Substitutions in a minibinder against a YopX domain protein

The target is a YopX protein domain-containing protein from Desulfotomaculaceae, and the sequence used here may be a single domain of it.

Target sequence: MFIRWKGRYAYLERRYKDNNGKVKSQSKYLGQNHLLTLEKMVTASEISEHDFKMLAGCAPEGILKATKDGALTIYDEASCLLRNHRIAIFFNGSWLPGLVVKDEHGWYLKDDSGNIIGLRPGTRIRLIL

Starting minibinder, 78 residues: GLNPIEVFIFFMRLREDTAKEYSNDPNEVAEKILEQYIMMLTEYEVLDASASVLRRKEPDGTIFYYFTQIIIARKKPQ

A model of the two together, with the target as the first chain:
Amino acid sequence: MFIRWKGRYAYLERRYKDNNGKVKSQSKYLGQNHLLTLEKMVTASEISEHDFKMLAGCAPEGILKATKDGALTIYDEASCLLRNHRIAIFFNGSWLPGLVVKDEHGWYLKDDSGNIIGLRPGTRIRLIL
Amino acid sequence: GLNPIEVFIFFMRLREDTAKEYSNDPNEVAEKILEQYIMMLTEYEVLDASASVLRRKEPDGTIFYYFTQIIIARKKPQ
Repeated sequence: MFIRWKGRYAYLERRYKDNNGKVKSQSKYLGQNHLLTLEKMVTASEISEHDFKMLAGCAPEGILKATKDGALTIYDEASCLLRNHRIAIFFNGSWLPGLVVKDEHGWYLKDDSGNIIGLRPGTRIRLIL
Repeated sequence: GLNPIEVFIFFMRLREDTAKEYSNDPNEVAEKILEQYIMMLTEYEVLDASASVLRRKEPDGTIFYYFTQIIIARKKPQ
């Protein structure tokens, strides 16, 4: 099973074989706070604690775009990047994690090694929750 | 008519070991990163672009490269 992202909206995708051996799929809406919903599902025995730990590491991924107000998002104006939010950007063939920072120069990622990388429309990003 | 010309100025600081993942030549790093930024400006016709790099050793001995990229572009017509 895995999480499919549609903006900040998460869907739990499950695949199973029916009694005839055919692969079927099931999609469950998790909302905008997928971790809270998954926790409720563990409590209700709909998923195991192991499944929760595997799914909890999933994060939304997409391509940055600018809003009309100059903020950055991968979805819409309601889901813009926030200061001090943890993200990763696809940079030089791999994912570089860091914190979102904003100043007079714009939006950028600052990582633990002291790298500072401007965030641009078109940047491929993961939101680390 | 043509849309107005826009100037984009991008700043970046990379630690030396991060920059060397691209290339041992910091000018080549600057060019590779500039090419990536140009590719991201899909709504624009890029008219000119340049990059500069400055190497500094910090008081604690850490070496950083400071990049400034300048892109001159015009938004494509609708």

The site consists of target strands and neighboring loops, mainly around Phe91, Asn92 and the stretch from Ser113 to Thr123. All structures and outcomes here are computed, not measured: a change in binding means a change in how a structure prediction rates the interface. Every substitution is in the binder, and each mutant is made from and compared with the template, the best design so far.

1. Q: What does glutamate in place of Arg13, on the first strand, do? A: The mutant is a poorer predicted binder. The charge is reversed, but neither it nor the starting design can be placed reliably on the target, so contacts cannot explain the result. Arg13 stays.

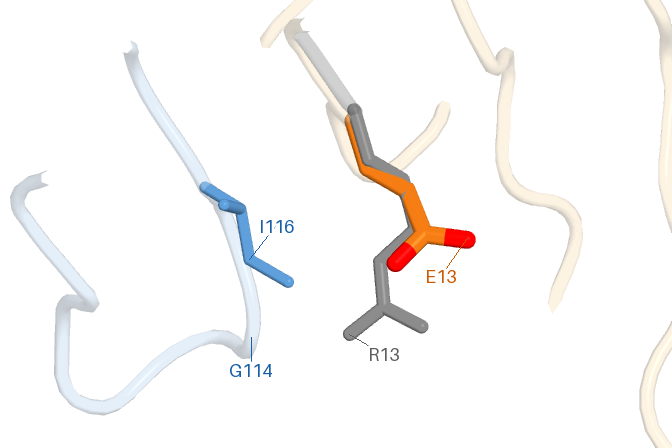
Glutamate in place of Arg13 near target Gly114 and Ile116, with the old side chain gray, the new one orange and target residues blue. In every panel, a dashed line is a polar contact in that particular model; the description keeps to bonds found in a majority of the models.

2. Q: What about serine in place of Thr42, in a loop? A: The calculation rates the two about equally. Serine keeps the hydroxyl and drops a methyl group, and the binder's placement remains uncertain. The template is unchanged.

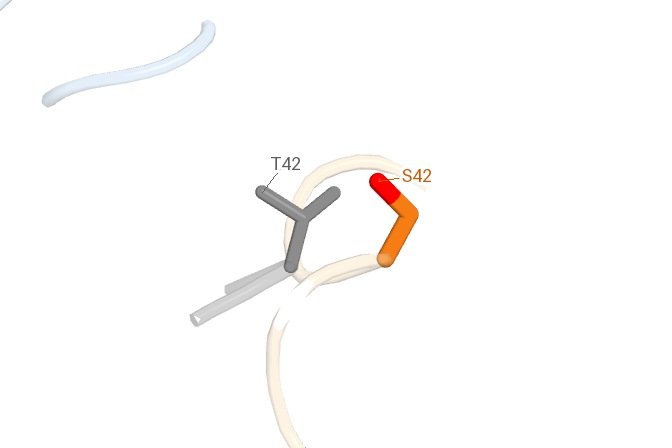
Serine in place of Thr42, with no target residue near enough to draw.

3. Q: How does isoleucine in place of Tyr22, on the first helix, fare? A: It is strongly favored by the calculation. The binder now has a well-defined position, with Ile22 against target Phe91 and Asn92. A compact hydrophobic side chain plausibly suits the aromatic ring of Phe91, though there are no reliable earlier contacts for comparison. This mutant becomes the template.

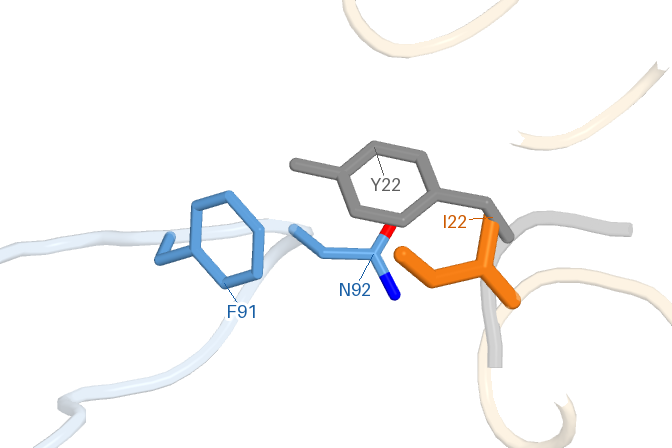
Isoleucine in place of Tyr22, with target Phe91 and Asn92.

4. Q: What follows from leucine in place of Arg15, on the first strand? A: The mutant underperforms badly in silico. Arg15 rests against target Ser113 while its backbone hydrogen-bonds to target Asn115; with leucine, the binder has no dependable placement. Leucine could make the same backbone bond, which suggests that the long, polar side chain matters here. Arg15 is kept.

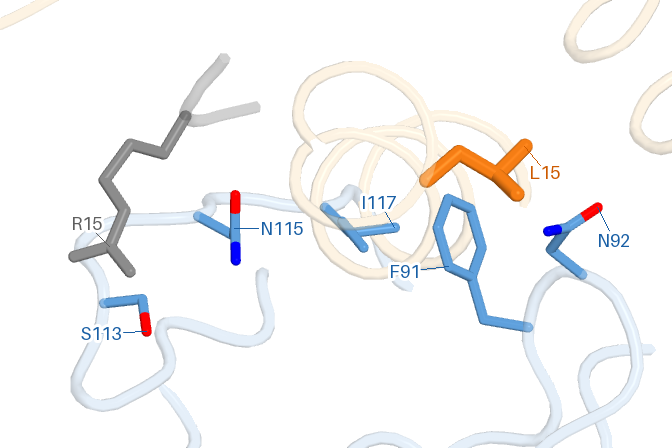
Leucine in place of Arg15, overlaid on the template's pose, with target Phe91, Asn92, Ser113, Asn115 and Ile117.

5. Q: And serine in place of Ile22? A: This is a far poorer predicted binder. Where isoleucine meets target Phe91 and Asn92, serine makes no consistent contact. It is probably too small and polar to cover that patch, and the template retains Ile22.

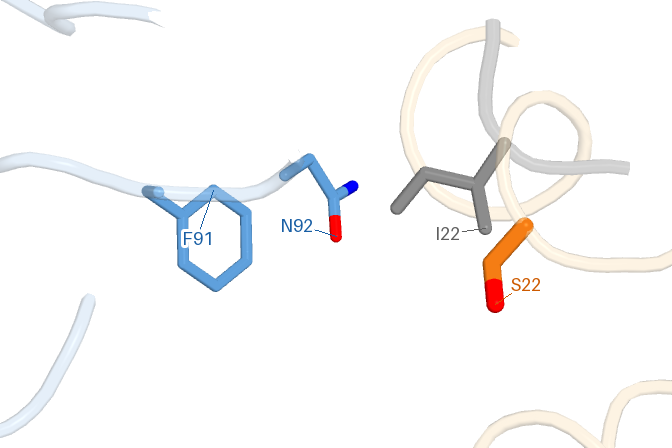
Serine in place of Ile22, with target Phe91 and Asn92.

6. Q: What happens with aspartate in place of Phe10, on the first strand? A: It outperforms the template in silico. Phenylalanine lies against target Arg120, and aspartate keeps that contact while adding a salt bridge. Pairing opposite charges appears to outweigh the loss of packing between binder Ile33 and target Phe91. Asp10 is carried forward with Ile22.

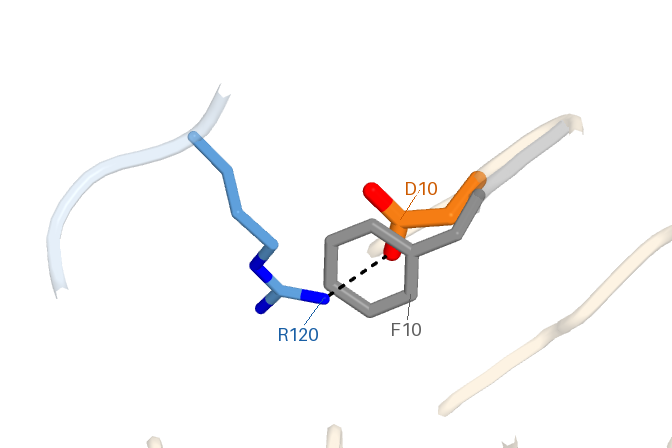
Aspartate in place of Phe10, with target Arg120.

7. Q: How does glutamate in place of Arg13 fare on this template? A: It is heavily disfavored by the calculation. Arg13 hydrogen-bonds to the backbone of target Gly114, and meets target Ile116 through both packing and a backbone-to-backbone hydrogen bond. With glutamate, the binder's position becomes uncertain. A likely reason is that a carboxylate cannot donate a hydrogen bond to a backbone carbonyl as arginine can. Arg13 remains.

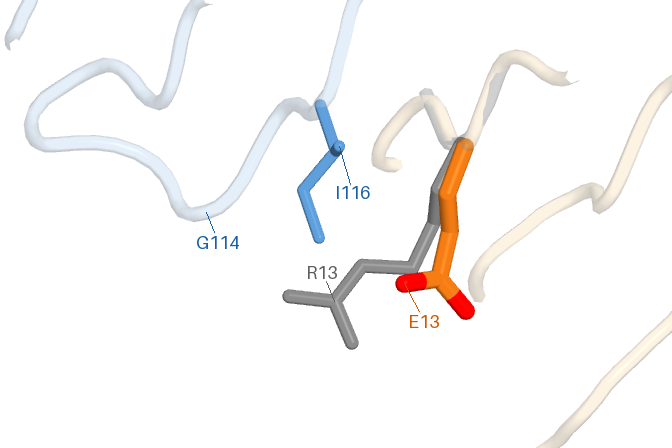
Glutamate in place of Arg13, with target Gly114 and Ile116.

8. Q: What about leucine in place of Arg13? A: The mutant is a much poorer predicted binder. Leucine preserves the backbone pairing and packing with target Ile116, but the hydrogen bond to target Gly114 is gone. This points to arginine's polar tip as important, beyond the packing its long stem supplies. The template stands.

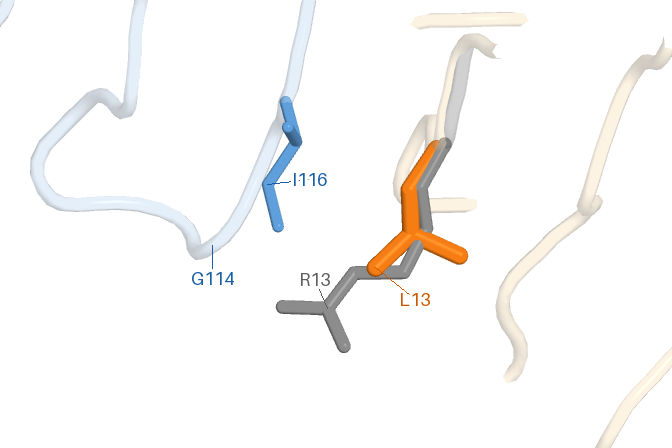
Leucine in place of Arg13, with target Gly114 and Ile116.

9. Q: What does isoleucine in place of Thr18, on the first helix, do? A: It underperforms by a wide margin in silico. Threonine sits against target Asn115 and hydrogen-bonds to it, whereas isoleucine only grazes it. Binder Leu14 also loses target Phe91. Binder Ile33 gains contact with that ring, and binder Gln36 and Tyr37 gain hydrogen bonds to the backbones of target Asn92 and Gly118, respectively, but these do not compensate. Both side chains are beta-branched, so the missing hydroxyl or the extra bulk is the likely cause. Thr18 stays.

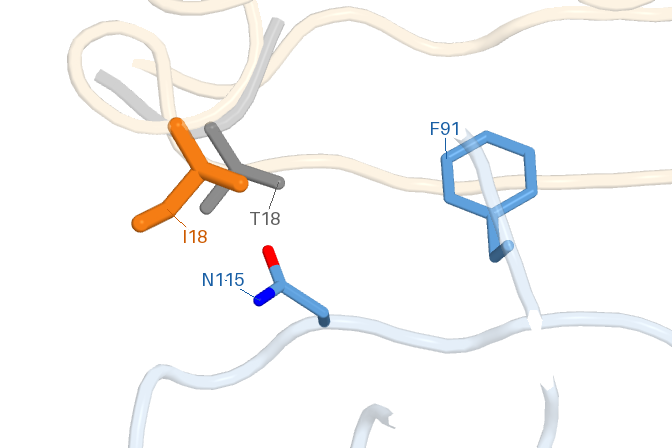
Isoleucine in place of Thr18, with target Phe91 and Asn115.

10. Q: How does methionine in place of Leu41, in a loop, compare? A: Predicted binding is about the same. Either side chain only brushes target Arg120. A hydrogen bond appears between binder Tyr37 and the backbone of target Gly118 without evident benefit, and the template keeps Leu41.

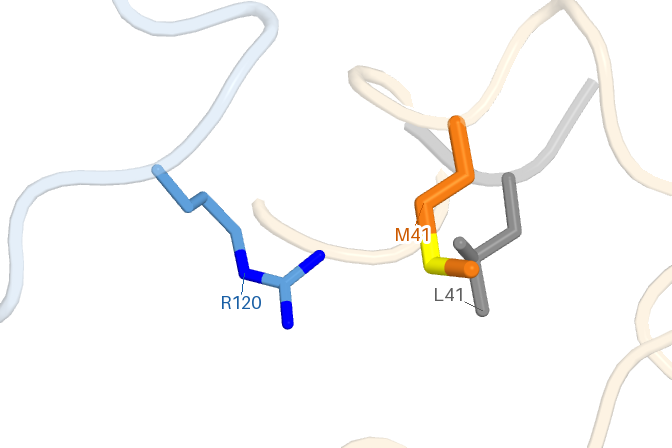
Methionine in place of Leu41, with target Arg120.

11. Q: What comes of valine in place of Met12, on the first strand? A: The mutant is a better predicted binder. Methionine touches target Phe91 and Ile117, while the shorter valine reaches only Ile117. The surrounding contacts shift: binder Ile33 and Gln36 now meet target Phe91, and binder Phe8 meets target Arg120, while binder Leu14 loses Ile117 and binder Ile22 loses Phe91. Valine suits strands, and its smaller size may let the second helix settle against the target. Val12 joins the template.

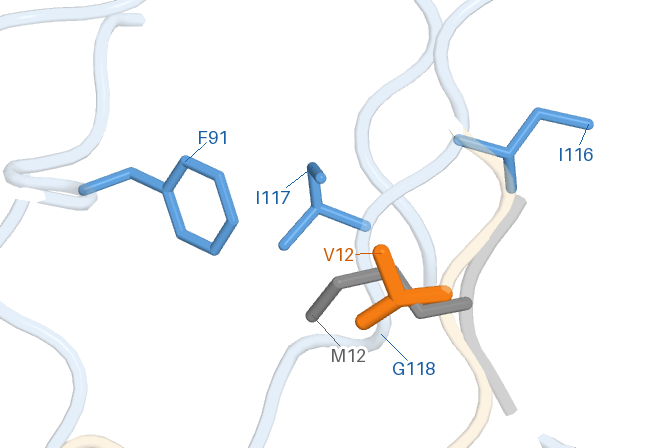
Valine in place of Met12, with target Phe91, Ile116, Ile117 and Gly118.

12. Q: And arginine in place of Lys32, on the second helix? A: The calculation shows no real preference. Both residues are positively charged and make only glancing contact with target Asn92, so the interface changes little. Lys32 is retained.

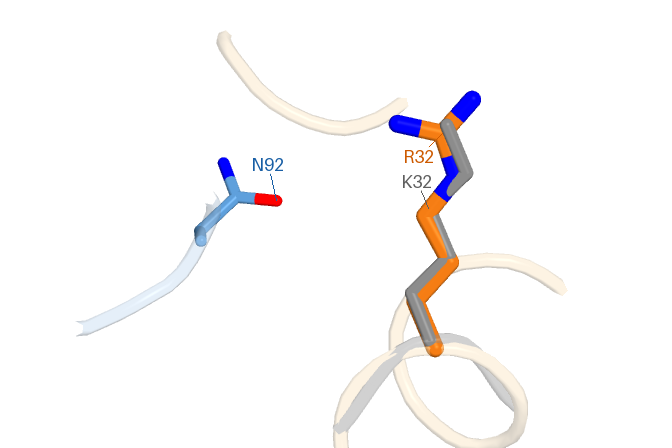
Arginine in place of Lys32, with target Asn92.

13. Q: What happens with glutamine in place of Asp10? A: It is disfavored by the calculation. Glutamine lies against target Gly118 and hydrogen-bonds to its backbone, but the salt bridge to target Arg120 disappears, as does the contact of binder Met40 with that arginine. Since aspartate ranks above both phenylalanine and glutamine, negative charge seems to be what counts. Asp10 stays.

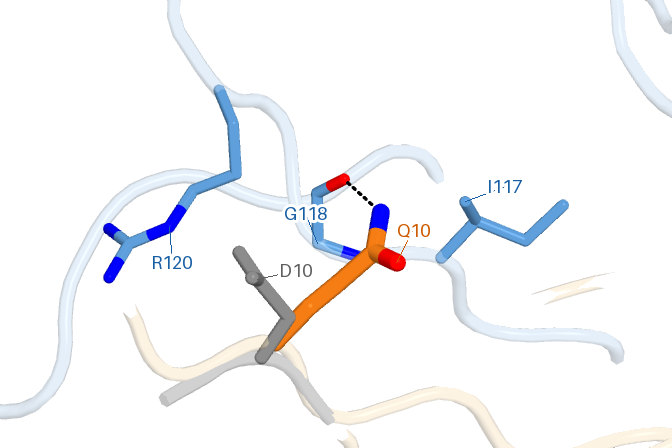
Glutamine in place of Asp10, with target Ile117, Gly118 and Arg120.

14. Q: What does tyrosine in place of Ile22, restoring the starting residue, do? A: The mutant is roughly level with the template in silico. Isoleucine now touches only target Asn92, while tyrosine reaches target Phe91 as well. Isoleucine's large earlier advantage thus seems to depend on context: with Asp10 and Val12 present, the interface may be secure enough to accept either. Ile22 is kept.

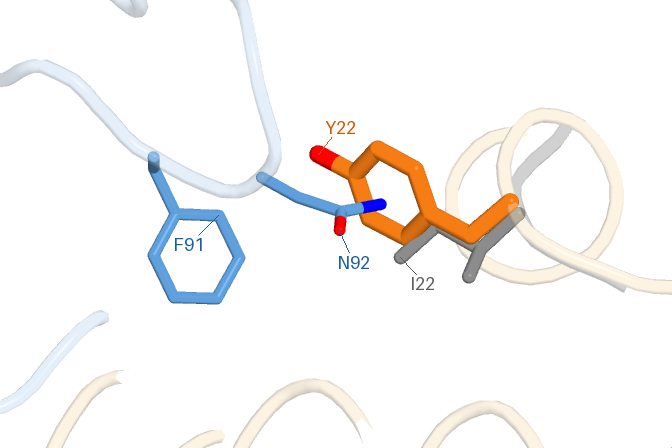
Tyrosine in place of Ile22, with target Phe91 and Asn92.

15. Q: How does valine in place of Ile9, on the first strand, fare? A: Predicted binding is essentially unchanged. Neither residue keeps in contact with the target, and both are branched hydrophobic residues at home in a strand. The template stays as it is.

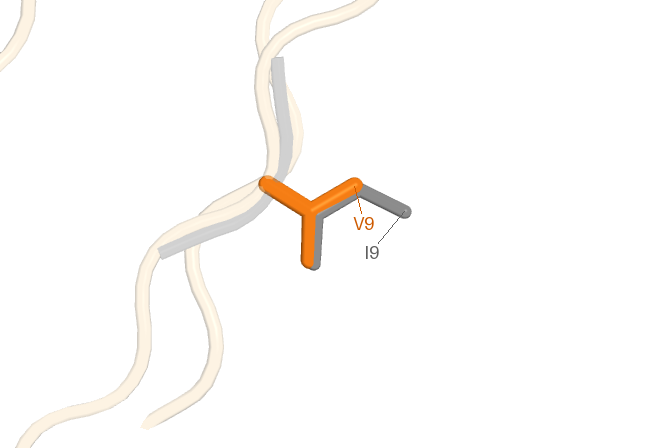
Valine in place of Ile9, with no target residue near enough to draw.

16. Q: What about tyrosine in place of Phe11, on the same strand? A: It is a comparable predicted binder. Both residues form a backbone-to-backbone hydrogen bond with target Gly118, which an added ring hydroxyl would not be expected to disturb. Phe11 remains.

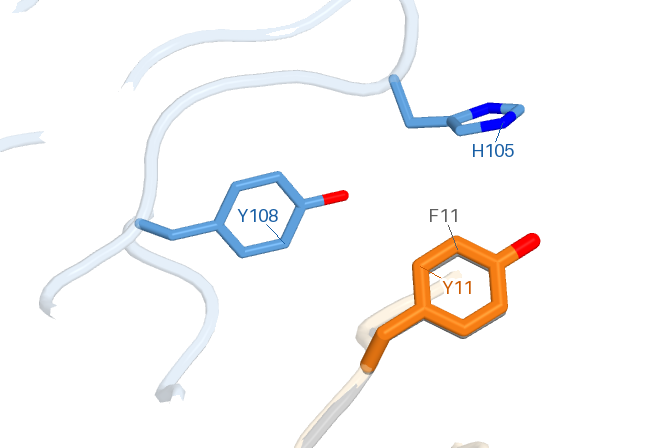
Tyrosine in place of Phe11, with target His105 and Tyr108.

The best design overall carries aspartate in place of Phe10, valine in place of Met12 and isoleucine in place of Tyr22. It is a far better predicted binder than the start, with a confidently modelled interface.

Final sequence: GLNPIEVFIDFVRLREDTAKEISNDPNEVAEKILEQYIMMLTEYEVLDASASVLRRKEPDGTIFYYFTQIIIARKKPQ

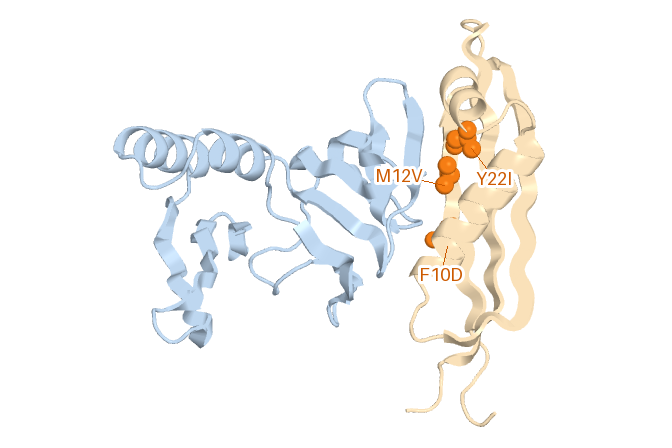
The whole final complex, with the target pale blue, the binder pale orange and side chains that differ from the start as orange spheres.

What, then, does this target want? The predictions favor a binder strand that pairs with the target's backbone, through binder positions 11 and 13 to target Gly118 and Ile116. Along that strand they favor a negative charge at 10 for target Arg120, a compact hydrophobic residue at 12 for target Ile117, and arginines at 13 and 15 for target Gly114 and Ser113. On the first helix, they favor threonine at 18 to hydrogen-bond with target Asn115, and a sizeable side chain at 22 near target Phe91 and Asn92: isoleucine or, in the final context, tyrosine. Binder Leu14, Ile33 and Gln36 also cover target Phe91, and binder Phe8, Tyr37 and Met40 surround target Arg120, though none of these is varied here.

The predictions argue against glutamate or leucine at 13, leucine at 15, isoleucine at 18, serine at 22 and giving up the charge at 10. Conservative substitutions at 9, 11, 32, 41 and 42 make little difference to predicted binding.